# Tuning a nanobody against the thioesterase YigI

The target is the bacterial medium/long-chain acyl-CoA thioesterase YigI.

Target sequence: MSLTDDFKWVMNAPFLKLLGLEAVGVESGKVVSRLTVREDHHQQNGYVHAGVVGTMADHTAGAASATVMAEGFMPLTIEFKVNLLRPAVGRALVCEAKVLKAGKAVTVAESEVFAEDDNGEHKLVAKATVTLAVVPRR

Starting nanobody, numbered sequentially along its chain: QVQLQESGGGLVQAGGSLRLSCAVSGITVDDLRSYWYRQAPGKQRELVAIIFRLGFTLYADSAKGRFTISRDNTKNTVYLQMDNLKPEDTAVYYCNANRGLDNYWGQGTQVTVSS

Co-folded model of the target and the binder:
């Protein structure tokens, strides 16, 4: 099984490059990601757009799920629910994701997203549960 | 109640080492995202190191290679091992931790590095 190949494939999504989302910690069933906040990540009131937060939560969970799937399989999100707990304000976002259950057909993972202020202080801004199909990578 | 208590600060010569401890009560450390911050006089508080709930660590550039954050679940304590200390490391060091929406701070411990 090559966790590195499947993980690299998941993290090679063009949308992640557009957002600047990067993995900063990876092990079996666990991923930490980071995103430096840019002006074009903001919504109309100056907070990081919920879409950015949601994408971060979903994709980091997907990356974590990929680390526990058999070689040649990939995660495809079936659904996720994000609770936005605080406005996202800061210089960066950090997400922790872990697999809760790795089934043959379905993996369930959770994500927590934190905003980092200019002093490096973290505040929880979102929590998500993500359900992913385990499908062959074509 | 959850409390964080730092210890291990003091006066040390440049090049020396200190180990800071953050004793946690009221909650287990393996449920926490734990941080060390520092604040020198007249400067903003800055992040030094993070240990995530999941065990990953990250360091500020100023700390990388010299400092190590860790935790001991048996002693319910977070540590900051500081090696090769420099005068610019002089600051009050604060332990901080999060669990969900809850955020906890210690009172700080002074580290003074003489040249």
């Amino acid at each position: 099984m090559s966790l590195t190949d499947d993980f690299k494939w998941v993290m090679n999504a063009p949308f992640l490059k557009l957002l600047g989302l990067e993995a900063v910690g990876v092990e079996s069933g666990k991923v930490v990601s980071r995103l430096t906040v840019r002006e074009d990540h903001h919504q109309q009131n100056g907070y990081v757009h919920a879409g950015v937060v949601g994408t971060m939560a979903d994709h980091t969970a997907g990356a974590a799920s990929a680390t526990v799937m058999a070689e040649g399989f990939m995660p495809l999100t079936i659904e996720f629910k994000v609770n936005l707990l605080r406005p996202a304000v800061g210089r960066a976002l950090v997400c922790e994701a872990k697999v809760l259950k790795a089934g043959k057909a379905v993996t369930v993972a959770e994500s927590e997203v934190f905003a980092e202020d200019d002093n490096g202080e973290h505040k929880l801004v979102a929590k998500a549960t993500v359900t992913l199909a385990v499908v062959p990578r074509r | 109640q959850v409390q964080l208590q730092e210890s291990g600060g003091g006066l040390v010569q440049a090049g020396g080492s200190l180990r800071l401890s953050c004793a946690v009560s009221g909650i287990t450390v393996d449920d926490l995202r734990s941080y060390w911050y520092r604040q020198a006089p007249g400067k903003q508080r800055e992040l030094v190191a993070i240990i995530f709930r999941l065990g990953f660590t990250l360091y500020a550039d100023s700390a990388k290679g010299r400092f190590t954050i860790s935790r001991d679940n048996t002693k319910n304590t977070v540590y900051l091992q500081m090696d090769n200390l420099k005068p610019e490391d002089t600051a009050v060091y604060y332990c901080n931790a999060n669990r969900g929406l809850d955020n906890y701070w210690g009172q700080g411990t002074q580290v003074t590095v003489s040249s």

All structures here are computed, and every effect on binding is a prediction rather than a measurement.

## 1. N98L/N103S

Both mutations lie in CDR3, where N98 only grazes the target's H122 and N103 has no lasting contact. Predicted affinity increases, and this mutant becomes the baseline.

L98 rests against the target's F114 and H122, while S103 stays free. The binder's L54 also gains packing and a backbone hydrogen bond with target E96. Leucine plausibly suits the two rings better than a polar amide, although neither mutation is tested alone.

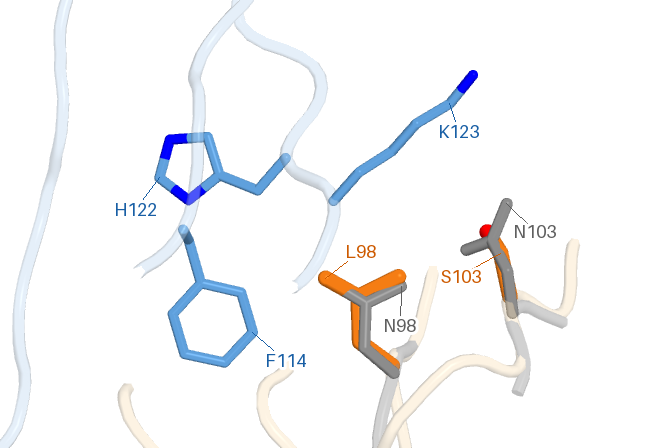
N98L/N103S near target F114, H122 and K123, with old side chains gray, new ones orange and target residues blue. Here and below, any dashes link polar atoms that lie close in one sampled model; the text follows the consensus of the predictions, so the two can differ.

## 2. D31E/L32A/L58M

In CDR1, D31 and L32 make no steady contact, while L58 in CDR2 leans on the target's V24. The mutant ranks higher, so all three mutations carry forward.

E31 and A32 remain off the target, and M58 only brushes V24 in this model. The contacts do not explain the gain.

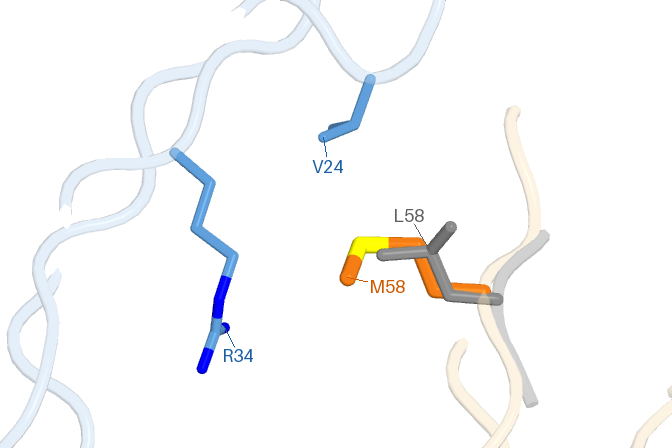
L58M beside target V24 and R34.

## 3. R33E/Y35L

R33 in CDR1 forms a salt bridge with the target's E96, lies against F114 and hydrogen-bonds to H122. The binder's Y35 both packs and hydrogen-bonds with that histidine. The predicted effect is negative, and the baseline stands.

E33 keeps the bond to H122 but brings a negative charge close to E96. L35, lacking a hydroxyl, hardly reaches H122. Repulsion, the lost tyrosine contacts or both could be responsible.

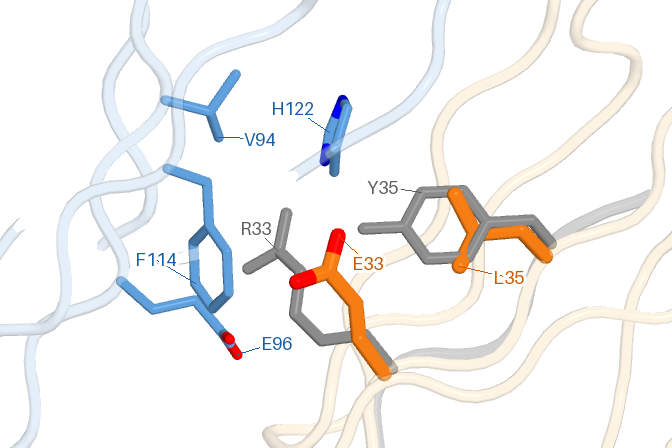
R33E/Y35L with target E96, F114 and H122.

## 4. F56Q

F56 in CDR2 covers a stretch of target strands formed by G25, V26, E27, K30, V31 and V32. With glutamine there, predicted affinity is far lower, and F56 stays.

The mutant has no reliable modeled pose, so its contacts cannot be read. A flexible, polar amide is probably a poor substitute for a broad ring lying across backbone and nonpolar atoms.

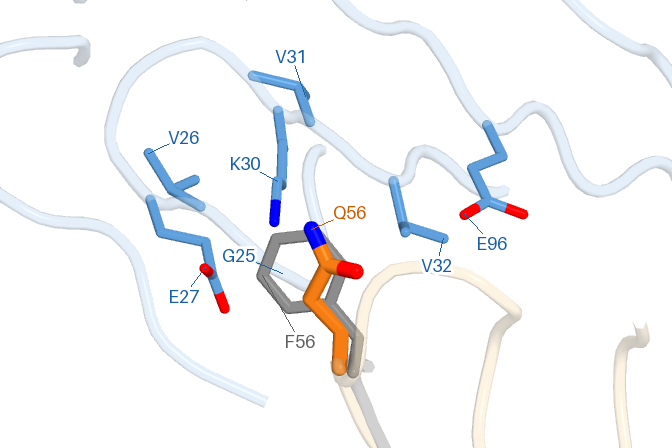
F56Q at the target patch spanning G25 to E27 and K30 to V32.

## 5. I50Y

I50 in CDR2 is just within reach of the target's H122. The tyrosine mutant ranks about level with the baseline and is not kept.

Y50 does settle against H122, but added contact alone need not improve a design.

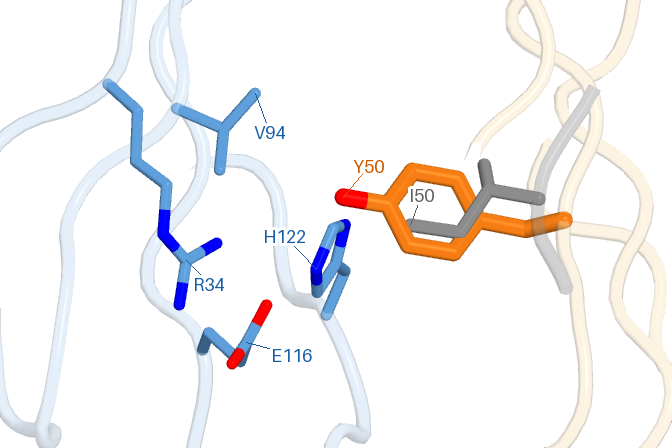
I50Y near target R34, V94, E116 and H122.

## 6. R33K/F52N

R33 engages the target's E96, F114 and H122, while F52 in CDR2 sits on target V32, V94 and E96. Predicted affinity is essentially unchanged, and the baseline remains.

K33 preserves the arginine's interactions. N52 gives up the valines for a hydrogen bond to E96, and the binder's R53 and L54 lose their backbone bonds to that glutamate. Gains and losses may cancel.

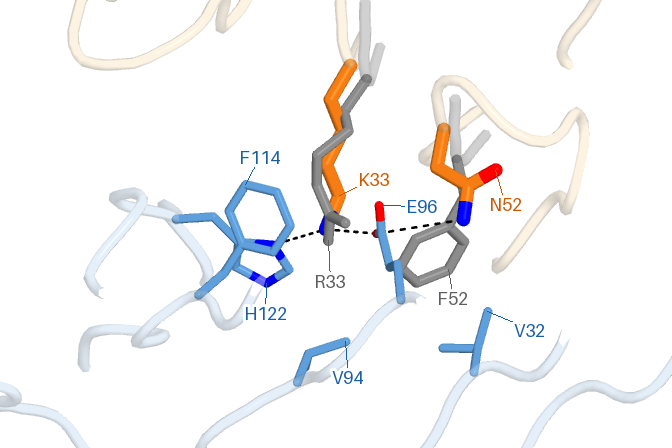
R33K/F52N among target V32, V94, E96, F114 and H122.

## 7. R33N

Here R33 changes alone, removing the charge that pairs with the target's E96 and the long side chain that reaches F114 and H122. The mutant is expected to be a much stronger binder and becomes the baseline.

N33 hydrogen-bonds to E96. Framework L47 gains a backbone-to-backbone bond with target N119, while the binder's R53 loses its backbone bond to E96. A compact, neutral side chain may let the nanobody seat better. Exposed salt bridges also often yield little, because both charges must shed water to pair.

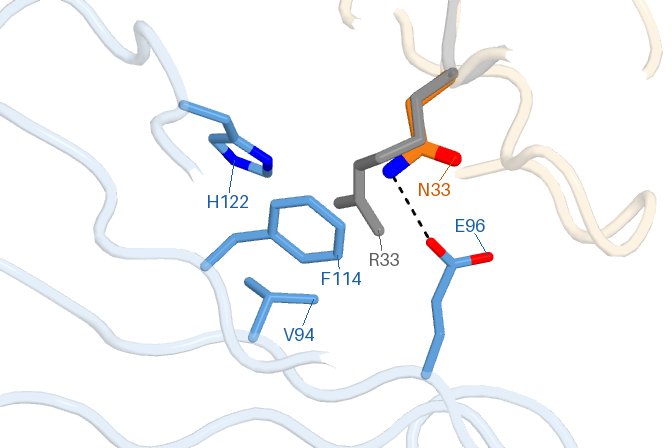
R33N with target V94, E96, F114 and H122.

## 8. Y35H/F56S

Two aromatic residues change: Y35, which holds the target's H122, and F56, which spans the target patch around V26 and V32. Predicted affinity decreases, so neither mutation is retained.

H35 scarcely meets H122, and S56 leaves the patch to hydrogen-bond with target E96. Among other shifts, the binder's N33 loses its bond to E96 and L47 its bond to target N119. The new polar contacts apparently cannot replace what is lost.

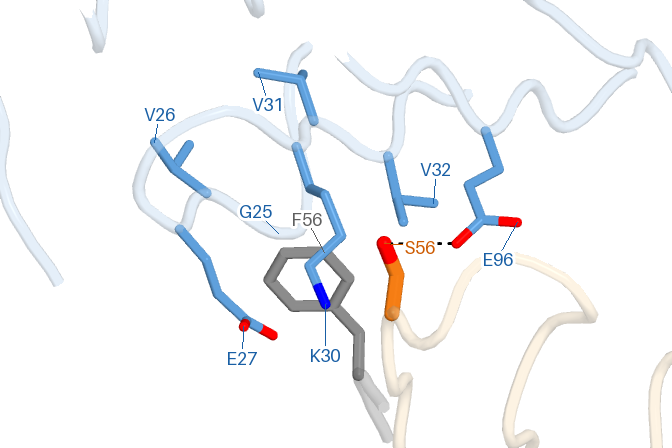
F56S near target V26, K30, V32 and E96.

## 9. R53K

R53 in CDR2 forms a salt bridge with the target's E112 but also lies near its positively charged K98. The predicted effect is neutral, and arginine stays.

K53 keeps the bridge and avoids K98, while the binder's L54 loses its backbone bond to target E96. Either positive side chain seems adequate.

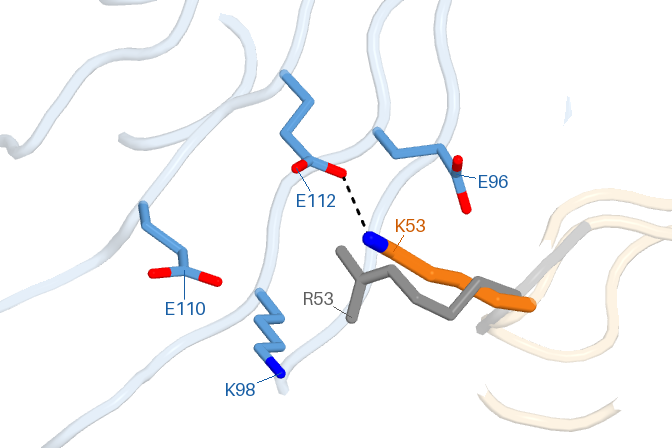
R53K beside target E96, K98, E110 and E112.

## 10. L54W

L54 in CDR2 nestles among the target's K30, E96 and K98, with its backbone bonded to E96. The tryptophan mutant ranks lower and is set aside.

W54 adds a backbone bond to K30 and extends over target A97, E110, S111 and E112. However, the bonds from binder N33 to E96 and from binder L47 to target N119 disappear. The bulky ring may gain its contacts by displacing the rest of the interface.

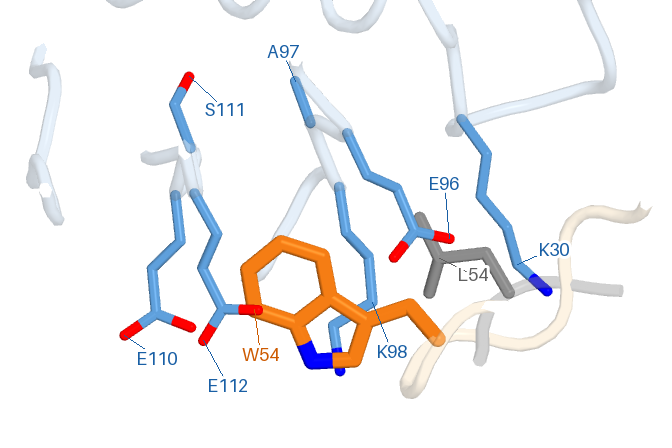
L54W against target K30, E96, K98, E110 and E112.

## 11. I50H/S103Y

I50 lightly touches the target's H122, and S103 in CDR3 skims target E121. Predicted affinity decreases sharply, leaving the baseline in place.

H50 remains marginal, while Y103 lies against target K123. The backbone bond to target E96 passes from the binder's L54 to R53, and F56 loses touch with target V31. These modest shifts do not clearly explain so large a drop or identify the responsible mutation.

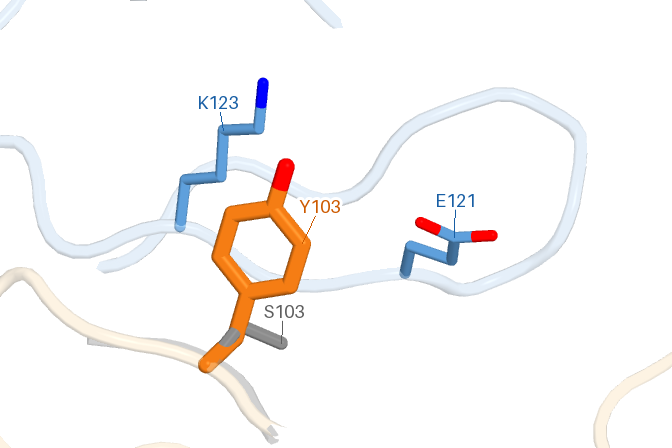
S103Y near target E121 and K123.

## 12. Y35L/F52M/L98F

Y35 bonds to target H122, F52 covers target V32, V94 and E96, and L98 contacts target F114, H122 and K123. This mutant is expected to be a far weaker binder and is dropped.

No dependable bound arrangement emerges. Reshaping three packing residues at once may spoil the fit, but their individual effects cannot be separated.

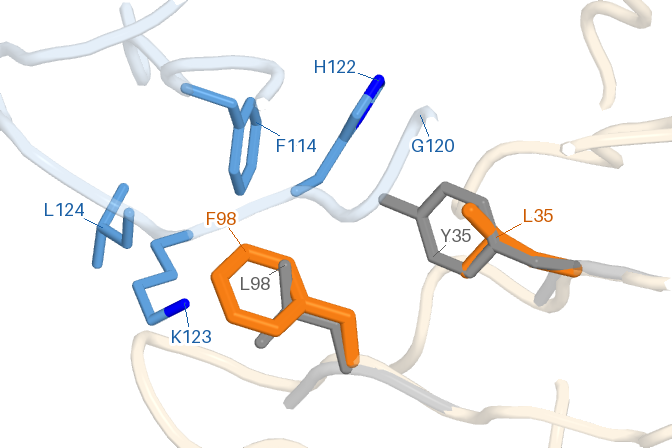
L98F and Y35L, overlaid on the baseline's pose, near target F114, H122 and K123.

## 13. L54D/G100S

L54 lies against the target's K30, E96 and K98, and G100 in CDR3 has only glancing contact with target L124. The predicted effect is strongly negative, so the baseline holds.

D54 still meets K30, but it loses the backbone bond to E96 and places a carboxylate beside that acid. S100 changes little. Charge repulsion is the likelier cause, though losing glycine's flexibility could contribute.

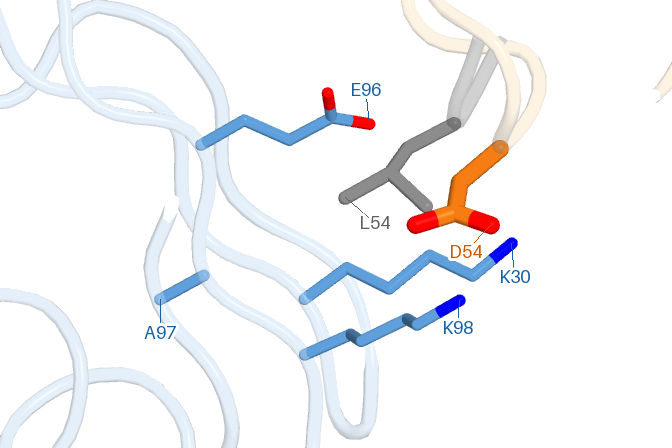
L54D among target K30, E96, A97 and K98.

## 14. N33S/F52R/L101E

N33 hydrogen-bonds to target E96, F52 rests on that residue and the nearby valines, and L101 in CDR3 touches target L85 and L124. The mutant ranks far lower and is discarded.

S33 hardly reaches E96. R52 leaves the valines, pairs with E96 and contacts target F114 and H122. E101 trades the leucines for a salt bridge with target R86, while framework R45 loses its bridge to target E121. The new charge pairs seem not to repay the lost interactions.

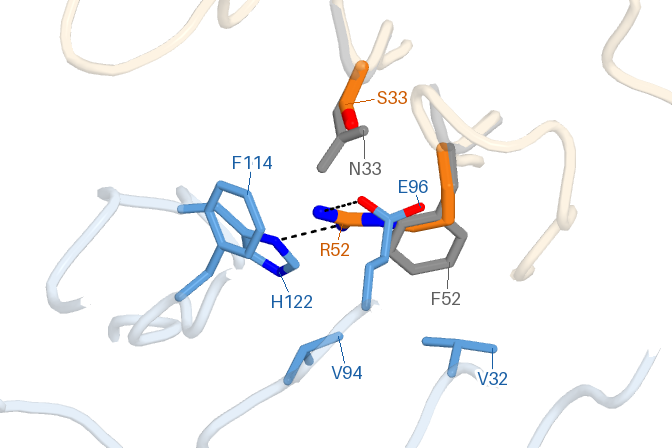
F52R and N33S with target V32, V94, E96, F114 and H122.

## 15. L101I

L101, in contact with the target's L85 and L124, becomes its isomer. Predicted affinity stays about the same, and leucine is retained.

I101 keeps L124 but loses L85, suggesting that the exact shape of this hydrophobic contact matters little.

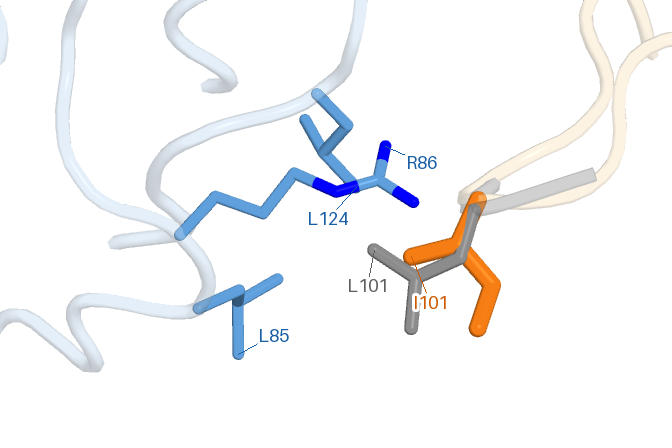
L101I beside target L85, R86 and L124.

## 16. I50L/L54Y/G100Y

I50 and G100 only graze target H122 and L124, respectively, while L54 occupies its site by target K30, E96 and K98. Predicted affinity is lower, and the baseline is unchanged.

L50 stays peripheral, Y100 reaches target L85 and L124, and Y54 spreads out to hydrogen-bond with target E110. As with L54W, the binder's N33 and L47 lose their hydrogen bonds. That repetition points to bulk at position 54, without excluding the other mutations.

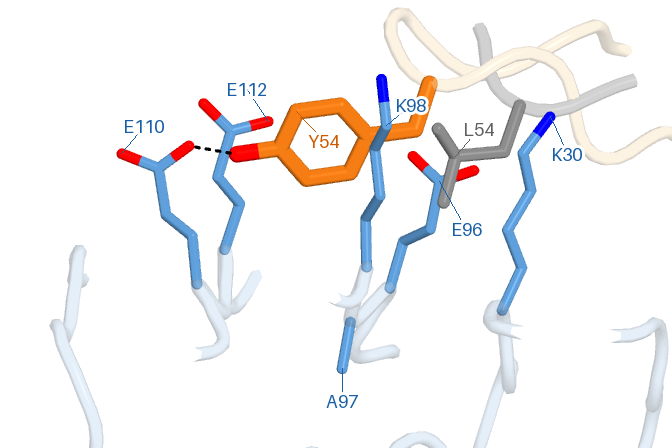
L54Y against target K30, E96, K98, E110 and E112.

## What this target wants from a binder

The best design is mutant 7, which carries D31E/L32A/R33N/L58M/N98L/N103S. Its predicted affinity is far higher than the starting nanobody's, and its interface is modeled with confidence.

Final sequence: QVQLQESGGGLVQAGGSLRLSCAVSGITVDEANSYWYRQAPGKQRELVAIIFRLGFTMYADSAKGRFTISRDNTKNTVYLQMDNLKPEDTAVYYCNALRGLDSYWGQGTQVTVSS

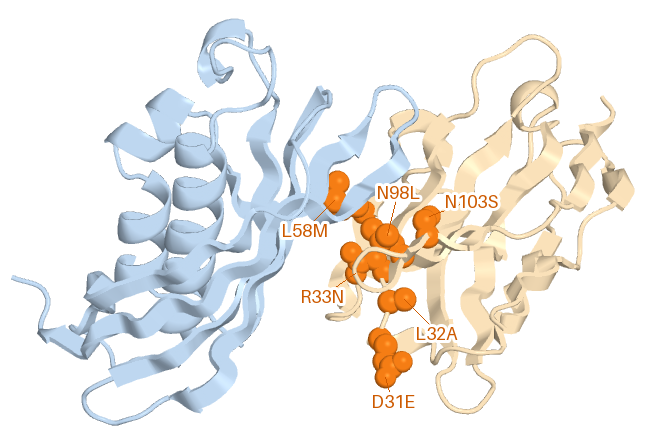
The final complex, with the target pale blue, the binder pale orange and side chains that differ from the start as orange spheres.

The predictions favor a binder that covers YigI's exposed strands with well-fitted packing residues: phenylalanine at 56 on the patch around target V26 and V32, leucine at 54, and tyrosine at 35 and leucine at 98 around target H122. Leucine or isoleucine serves at 101. The evidence for positions 35 and 98 comes only from combined mutations.

Near the target's E96, they favor a compact, neutral hydrogen-bonding residue at 33, where asparagine gives the clearest gain. Arginine or lysine at 53 pairs with target E112. Phenylalanine remains at 52, although asparagine is tolerated alongside R33K. The framework's Y37, R45, L47 and W105 hold target N119 to E121, but no mutant tests them.

The predictions disfavor polar replacements at 56, large aromatics at 54 and, less certainly, acidic side chains beside target E96. A new contact or salt bridge is best judged by what it displaces elsewhere in the interface.